Mutations in a minibinder against a bacterial YCII-related domain-containing protein

Target sequence: MQQITDESMQQMLMQTKEYTLVLLKSVPNVQKENVQQILWEHGRRNFQLRAEGLINIVAPVTVENNLAGIAIFNADAEKVKEIMDGDPAVKEGIFTYEILSVRSFPGDSLA

Starting binder sequence: MLTEEEIEKGIDEIIKELGIKNLAQKVIIASLFRSQAKKRGFKDEKDLEEVKKYVRKYGPSYAMLI

Computed backbone of the complex, before any changes:
């Protein structure tokens, strides 16, 4: 079992870098035809972004909340804004989003 | 032929059965249900039960479309 020392913590902290967190929010009472099709293409886009390494974590919220999900992008906020503005679910008003700059450890994954 | 009311009732029942609470996930489940019902032509209660069976099996995974 490895001990956590002040030095090892400092080394780990220096390995951190910035990522971009997206808070994806539901718009209530959406009155659109083809919501199913729009959400399917939104999801396809997310899978493509994961495959390209631009989305490292995606996590839908499972409790009752206007927050539909979160995503952590390996890209800066300006790039992520471009990505989100091109999202069909955002363009059609099904979702809105908020962007937050965050820090984390490269290579972390859900176990 | 299935009515809109019967389709909505089926959707509500499966959402409750699966324990889906988030608005976005409810929309996805409803969307999947309607897509499957449309594929079958909205004919009768046998079709409704087949749609429910499909959504019960695959519906929870579709949350990842968010």

All structures and mutation effects described here come from computation, and none was measured experimentally.

1. V27L, in the binder's second helix, is predicted to strengthen binding. Val27 only grazes Val35 and Leu39 on a helix of the target, whereas Leu27 packs against both. Leucine reaches one carbon farther and stays nonpolar, which probably lets it fill a hydrophobic space that valine leaves open. This variant becomes the parent sequence.

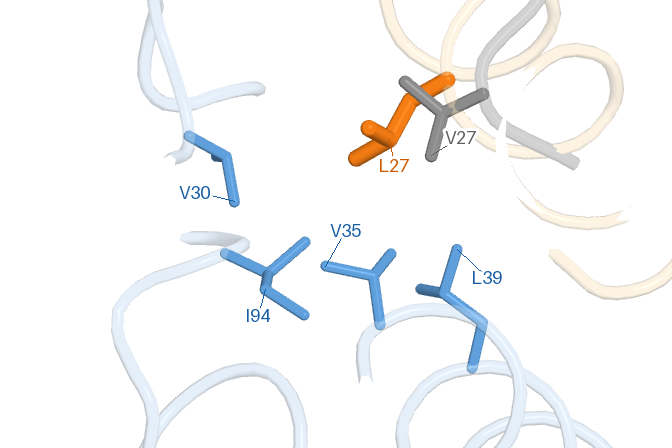
V27L near target Val30, Val35, Leu39 and Ile94, with the old side chain in gray, the new one in orange and target residues in blue. These views use one predicted model apiece and draw its polar contacts as dashes; the text follows the consensus of the predictions, so the two can differ.

2. With S31R, one turn along the same helix, predicted affinity decreases. Binder Ser31 lies against target Val35 and Gln36, but with arginine there the complex cannot be modelled reliably, so no new contacts can be assigned. A long, charged side chain may not fit where the two helices come so close. The parent sequence keeps Ser31.

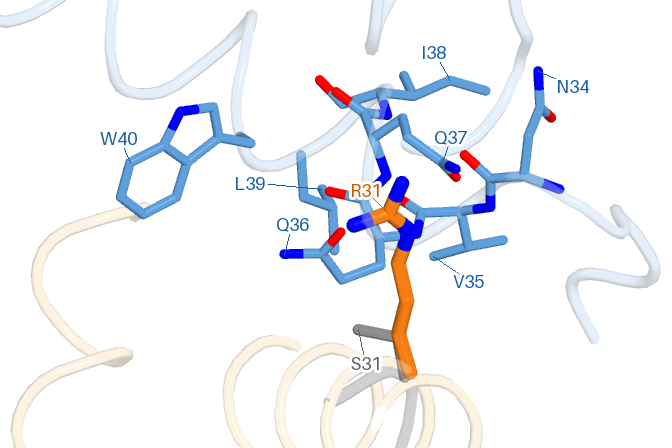
S31R, with the variant laid onto the earlier design's pose, shown with target residues Asn34 through Trp40.

3. L27F, in the second helix, is inferior by the score. Binder Leu27 packs against target Val35 and Leu39, while the phenylalanine variant settles into no dependable binding arrangement. Both side chains are hydrophobic, so the likely difficulty is the bulk and flat shape of the ring. Leu27 stays.

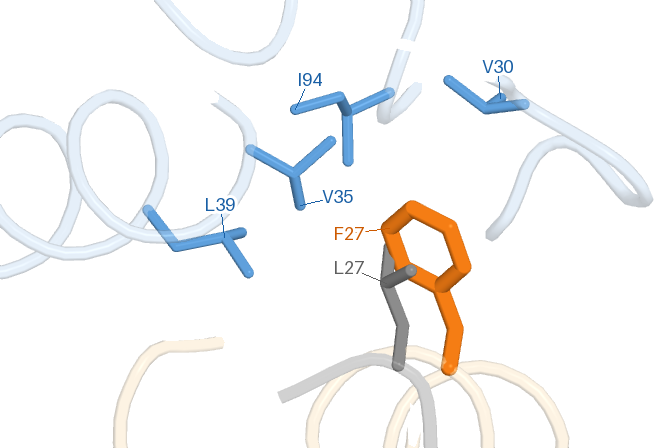
L27F beside target Val30, Val35, Leu39 and Ile94.

4. On introducing L23R at the start of the second helix, the modelled interaction gets stronger. Binder Leu23 has only marginal contact with target Ser26, Asn65 and Asn66. Arg23 packs against Ser26 and forms a hydrogen bond with Asn66. Elsewhere, binder Ser35 comes to rest against target Gln36, and binder Gln25 loses its hydrogen bond to the backbone of target Val61. These polar surroundings may be a poor setting for leucine, though the gain need not come from the new hydrogen bond itself. L23R joins V27L in the parent sequence.

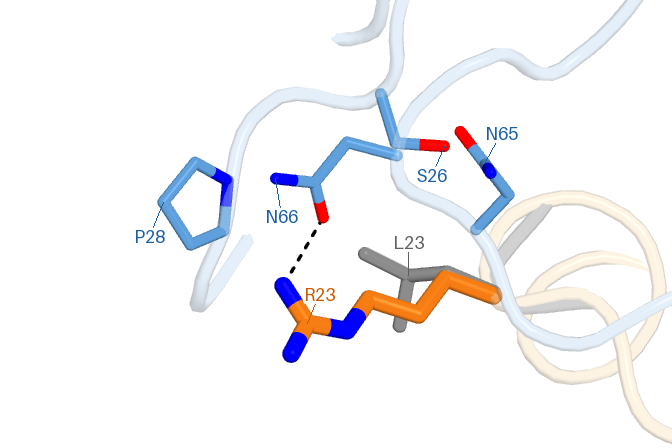
L23R with target Ser26, Pro28, Asn65 and Asn66.

5. S35D, farther along the second helix, leaves predicted affinity about the same. Serine and aspartate at this binder position both lie against target Gln36. That neutral, polar neighbor appears to accept either short side chain, with no evident benefit from a negative charge. The mutation is not carried forward.

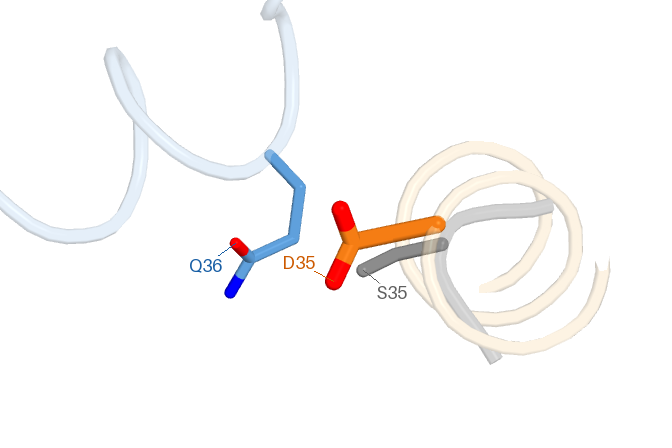
S35D next to target Gln36.

6. K21H, in the loop before the binder's second helix, is predicted to weaken binding. His21 packs against target Val63 as Lys21 does, but the backbone of binder Ala24 loses a hydrogen bond to target Ser26. Lysine's flexible chain may lie along the valine more easily than a rigid ring, and the loss of its positive charge could also matter. Lys21 is retained.

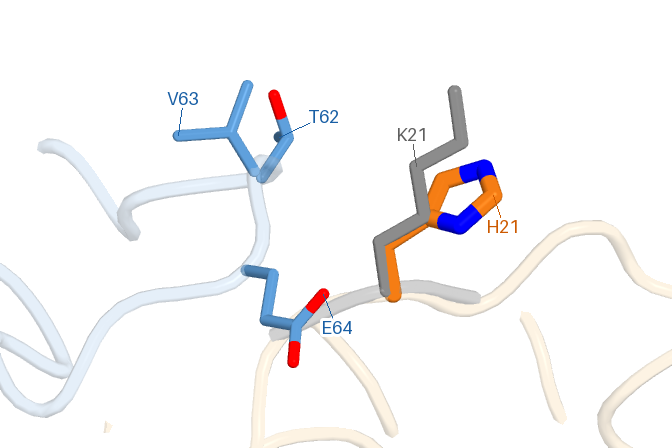
K21H alongside target Thr62, Val63 and Glu64.

7. Predicted affinity decreases sharply with L65R, in the binder's C-terminal tail. Both side chains contact target Trp40. However, two hydrogen bonds made by the binder's backbone disappear, from Ile66 to target His42 and from Ala24 to target Ser26, while binder Ser31 gains one to the backbone of target Gln36. Replacing a compact hydrophobic group with a long, charged one plausibly unsettles the tail on this surface. The parent sequence is unchanged.

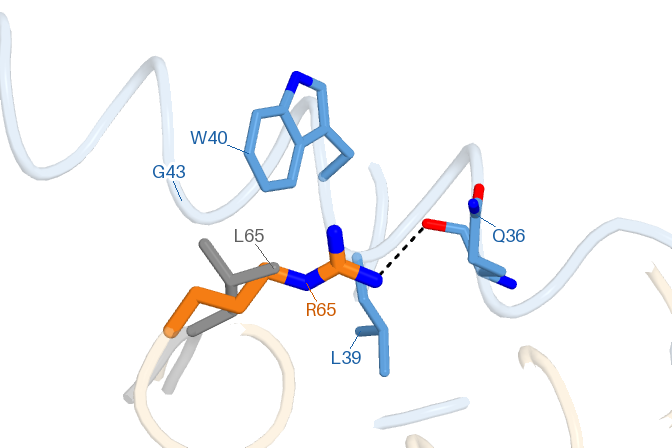
L65R with target Gln36, Leu39, Trp40 and Gly43.

8. S61D, in the binder's third helix, is superior by the score. Neither serine nor aspartate has a persistent contact with the target here, and the differences appear in the second helix. Binder Ile28 now packs against target Gln36, and binder Ser31 hydrogen-bonds to the backbone of target Val35 and Gln36, although the bond from binder Ala24 to target Ser26 is lost. The effect is presumably indirect, perhaps through the binder's own shape or charge, and the contacts do not reveal how it arises. The parent sequence now carries V27L, L23R and S61D.

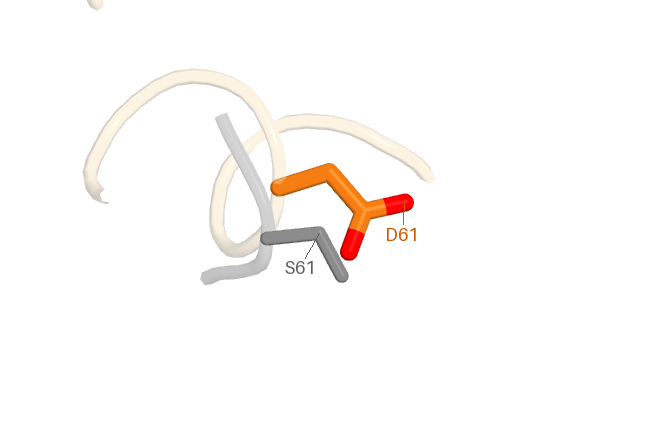
S61D, with no target residue close enough to be drawn.

9. The modelled interaction gets weaker with Y62I, also in the third helix. Binder Tyr62 spans target Gln36 and Trp40, whereas Ile62 reaches only Trp40. Binder Ile28 also loses its packing on Gln36, and binder Ser31 loses both hydrogen bonds to the target backbone. New contacts from binder Gln25, Leu27 and Leu65 to target Val61, Leu39 and Gly43, respectively, do not compensate. The broad tyrosine ring may help hold the binder in register around Gln36, and it stays in the parent sequence.

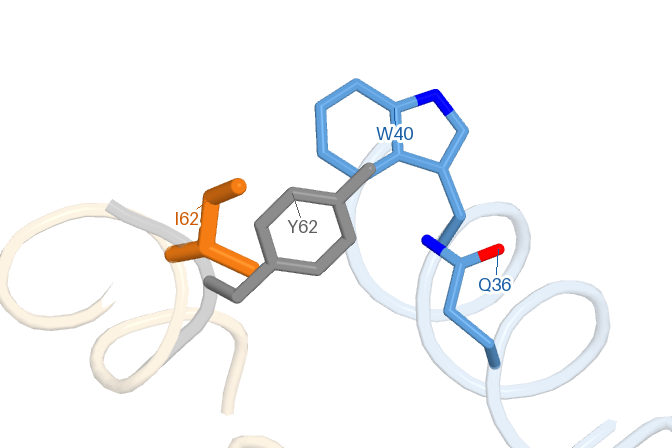
Y62I beside target Gln36 and Trp40.

10. Q25H, early in the second helix, is predicted to weaken binding greatly. Binder Gln25 only brushes target Pro60, Val61 and Thr62, and His25 keeps no consistent contact. Packing is lost between binder Asn22 and target Thr62, and between binder Ile28 and target Gln36 and Leu39. In exchange, binder Leu27 contacts Leu39 and the backbone of binder Leu65 hydrogen-bonds to target His42. The scattered changes suggest that the ring shifts how the binder sits, which could explain so large an effect at a lightly engaged position. The variant is set aside.

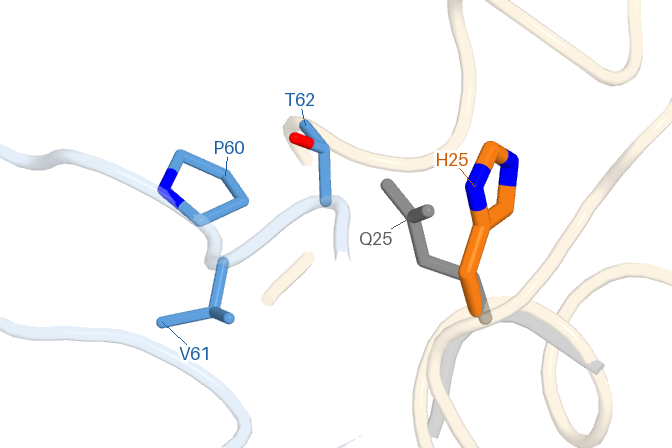
Q25H near target Pro60, Val61 and Thr62.

11. S31D, in the second helix, is far inferior by the score. In the current parent sequence, Ser31 packs against target Val35 and Gln36 and hydrogen-bonds to the backbone of both, as well as to the Gln36 side chain. The aspartate variant yields no trustworthy model of the complex. A carboxylate is larger than a hydroxyl, is costly to bury and normally cannot donate a hydrogen bond. Together with S31R, this suggests a tight site suited to a small, neutral, polar residue. Ser31 remains.

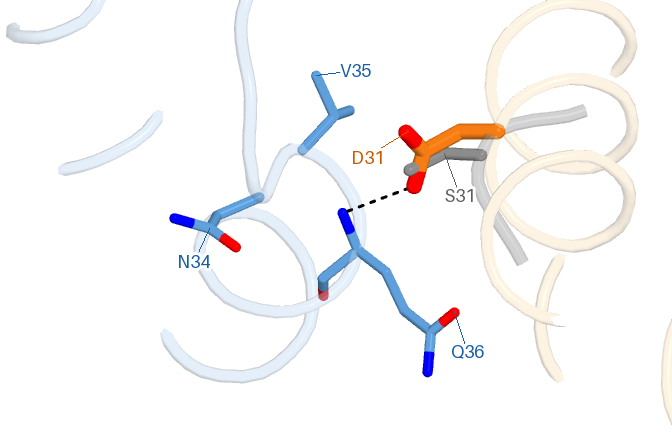
S31D with target Asn34, Val35 and Gln36.

12. With L32V, at the next position in that helix, predicted affinity decreases by a large margin. Val32 packs against target Gln36, which binder Leu32 hardly reaches, and the backbone of binder Leu65 gains a hydrogen bond to target His42. Yet binder Ile28 loses its packing on Gln36, and binder Ser31 loses its hydrogen bonds to the Gln36 side chain and the Val35 backbone. Valine branches close to the main chain and is less comfortable in a helix, so its new contact may come at the expense of its neighbors' fit. Leu32 is kept.

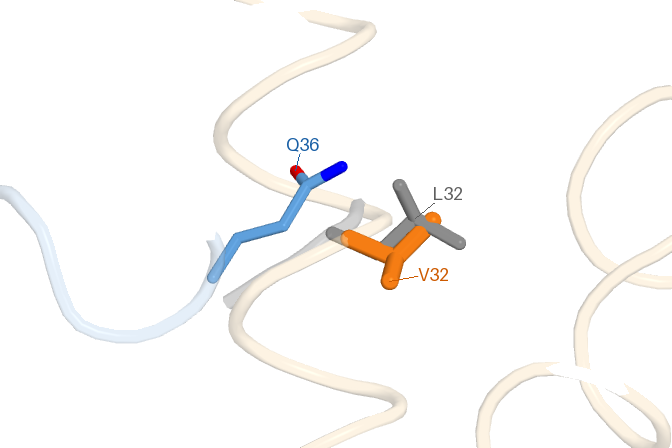
L32V next to target Gln36.

13. I28L, in the middle of the second helix, makes the modelled interaction much weaker. Binder Ile28 packs against both Gln36 and Leu39 of the target, while Leu28 keeps only Leu39. The two side chains are isomers, so shape is the likely cause: moving the branch outward may remove the surface that meets Gln36. The parent sequence retains isoleucine.

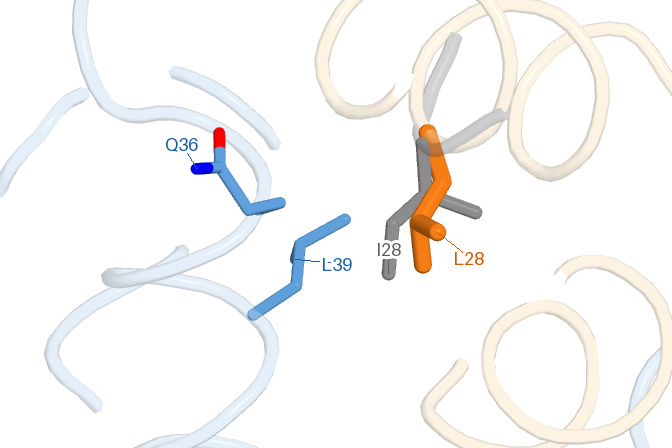
I28L with target Gln36 and Leu39.

14. R23G, at the start of the second helix, is roughly equivalent by the score. In the current parent sequence, Arg23 makes only glancing contact with target Ser26, Asn65 and Asn66, and Gly23 just skims Asn65. Since the whole side chain can go at little predicted cost, arginine seems to contribute little directly at this stage. The earlier gain from L23R may have owed more to removing leucine from a polar edge. Arg23 stays.

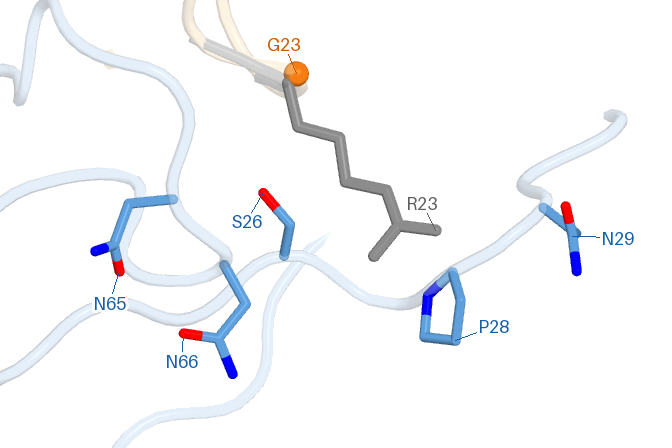
R23G with target Ser26, Pro28, Asn29, Asn65 and Asn66.

15. L27I, in the second helix, is predicted to weaken binding. Binder Leu27 now packs against target Val30 and Val35, whereas Ile27 has only faint contact with target Ser26, Val27 and Val35. Isoleucine, like the original valine, branches next to the backbone and seems to fill this space poorly. With phenylalanine apparently too bulky, leucine is the best fit of the four residues tried and is retained.

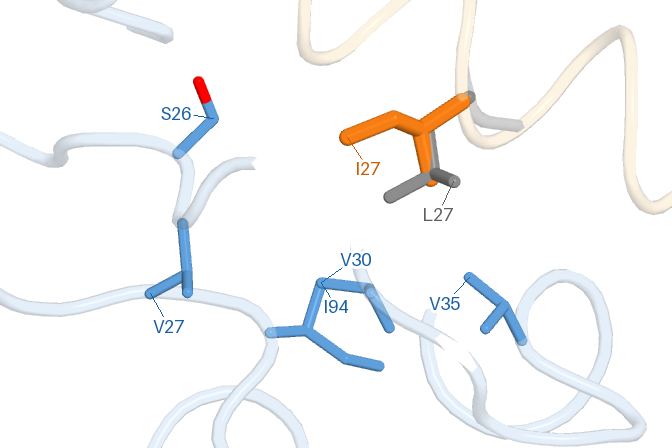
L27I among target Ser26, Val27, Val30, Val35 and Ile94.

16. For K21Y, in the loop before the second helix, predicted affinity decreases steeply. Binder Lys21 rests against target Val63, but no reliable placement is found for the tyrosine variant. As with histidine, a ring replaces a flexible, positively charged chain. Crowding or the lost charge could be responsible, and the results do not separate the two. Lys21 remains in the parent sequence.

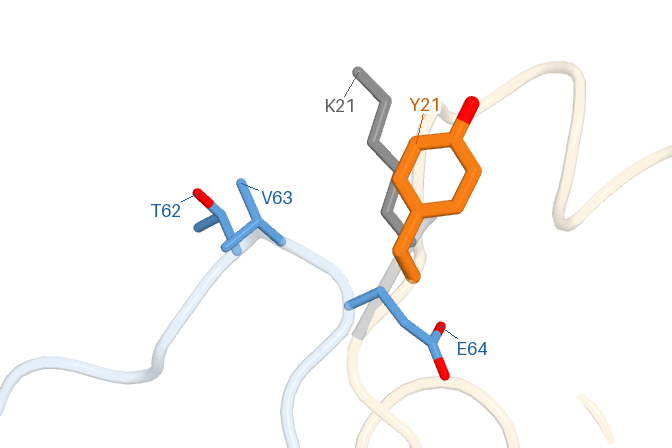
K21Y alongside target Thr62, Val63 and Glu64.

The best design combines L23R, V27L and S61D. Its predicted binding is much stronger than that of the starting binder, and its interface is modelled with confidence.

Final binder sequence: MLTEEEIEKGIDEIIKELGIKNRAQKLIIASLFRSQAKKRGFKDEKDLEEVKKYVRKYGPDYAMLI

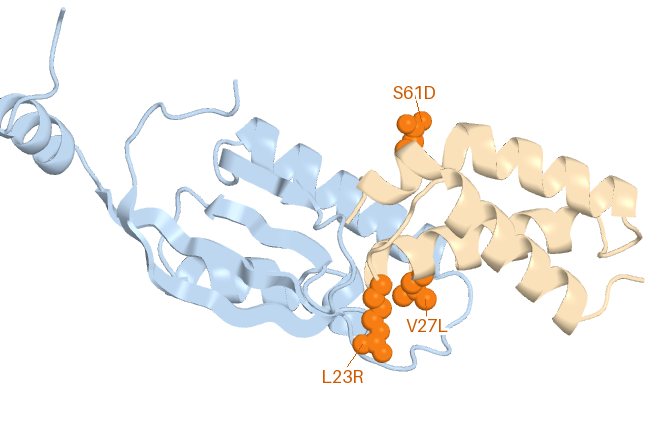
The whole final complex, with the target in pale blue, the binder in pale orange and the side chains that differ from the start as orange spheres.

Against this target, the predictions favor a close fit between the binder's second helix and target Val30, Val35, Gln36 and Leu39. On the binder, that calls for leucine at 27, isoleucine at 28 and a small hydrogen-bonding serine at 31, with Gln25 and Leu32 apparently supporting the arrangement. Just before this stretch, flexible Lys21 lies against target Val63, Asn22 hydrogen-bonds to the backbone of target Val61, Val63, Asn65 and Leu67, and Ala24 packs against target Ala68 and Phe95.

At the binder's C-terminal end, the predictions favor aromatic Tyr62 and nonpolar Leu65 against target Trp40. Binder Met64 and Ile66 cover target Pro60, and Ile66 also reaches Ala68 and Phe95 and bonds to His42 through its backbone. Asn22, Ala24, Met64 and Ile66 are never varied, so their importance is inferred from contacts alone. Binder position 23 accepts arginine or glycine, position 35 accepts serine or aspartate, and aspartate is preferred to serine at 61 without a steady contact of its own.

The changes to avoid, by these predictions, are rings at binder positions 21, 25 and 27, charged side chains at 31, arginine at 65 and isoleucine at 62. Even conservative exchanges among leucine, isoleucine and valine are unfavorable at 27, 28 and 32, where side-chain shape appears to matter as well as hydrophobicity.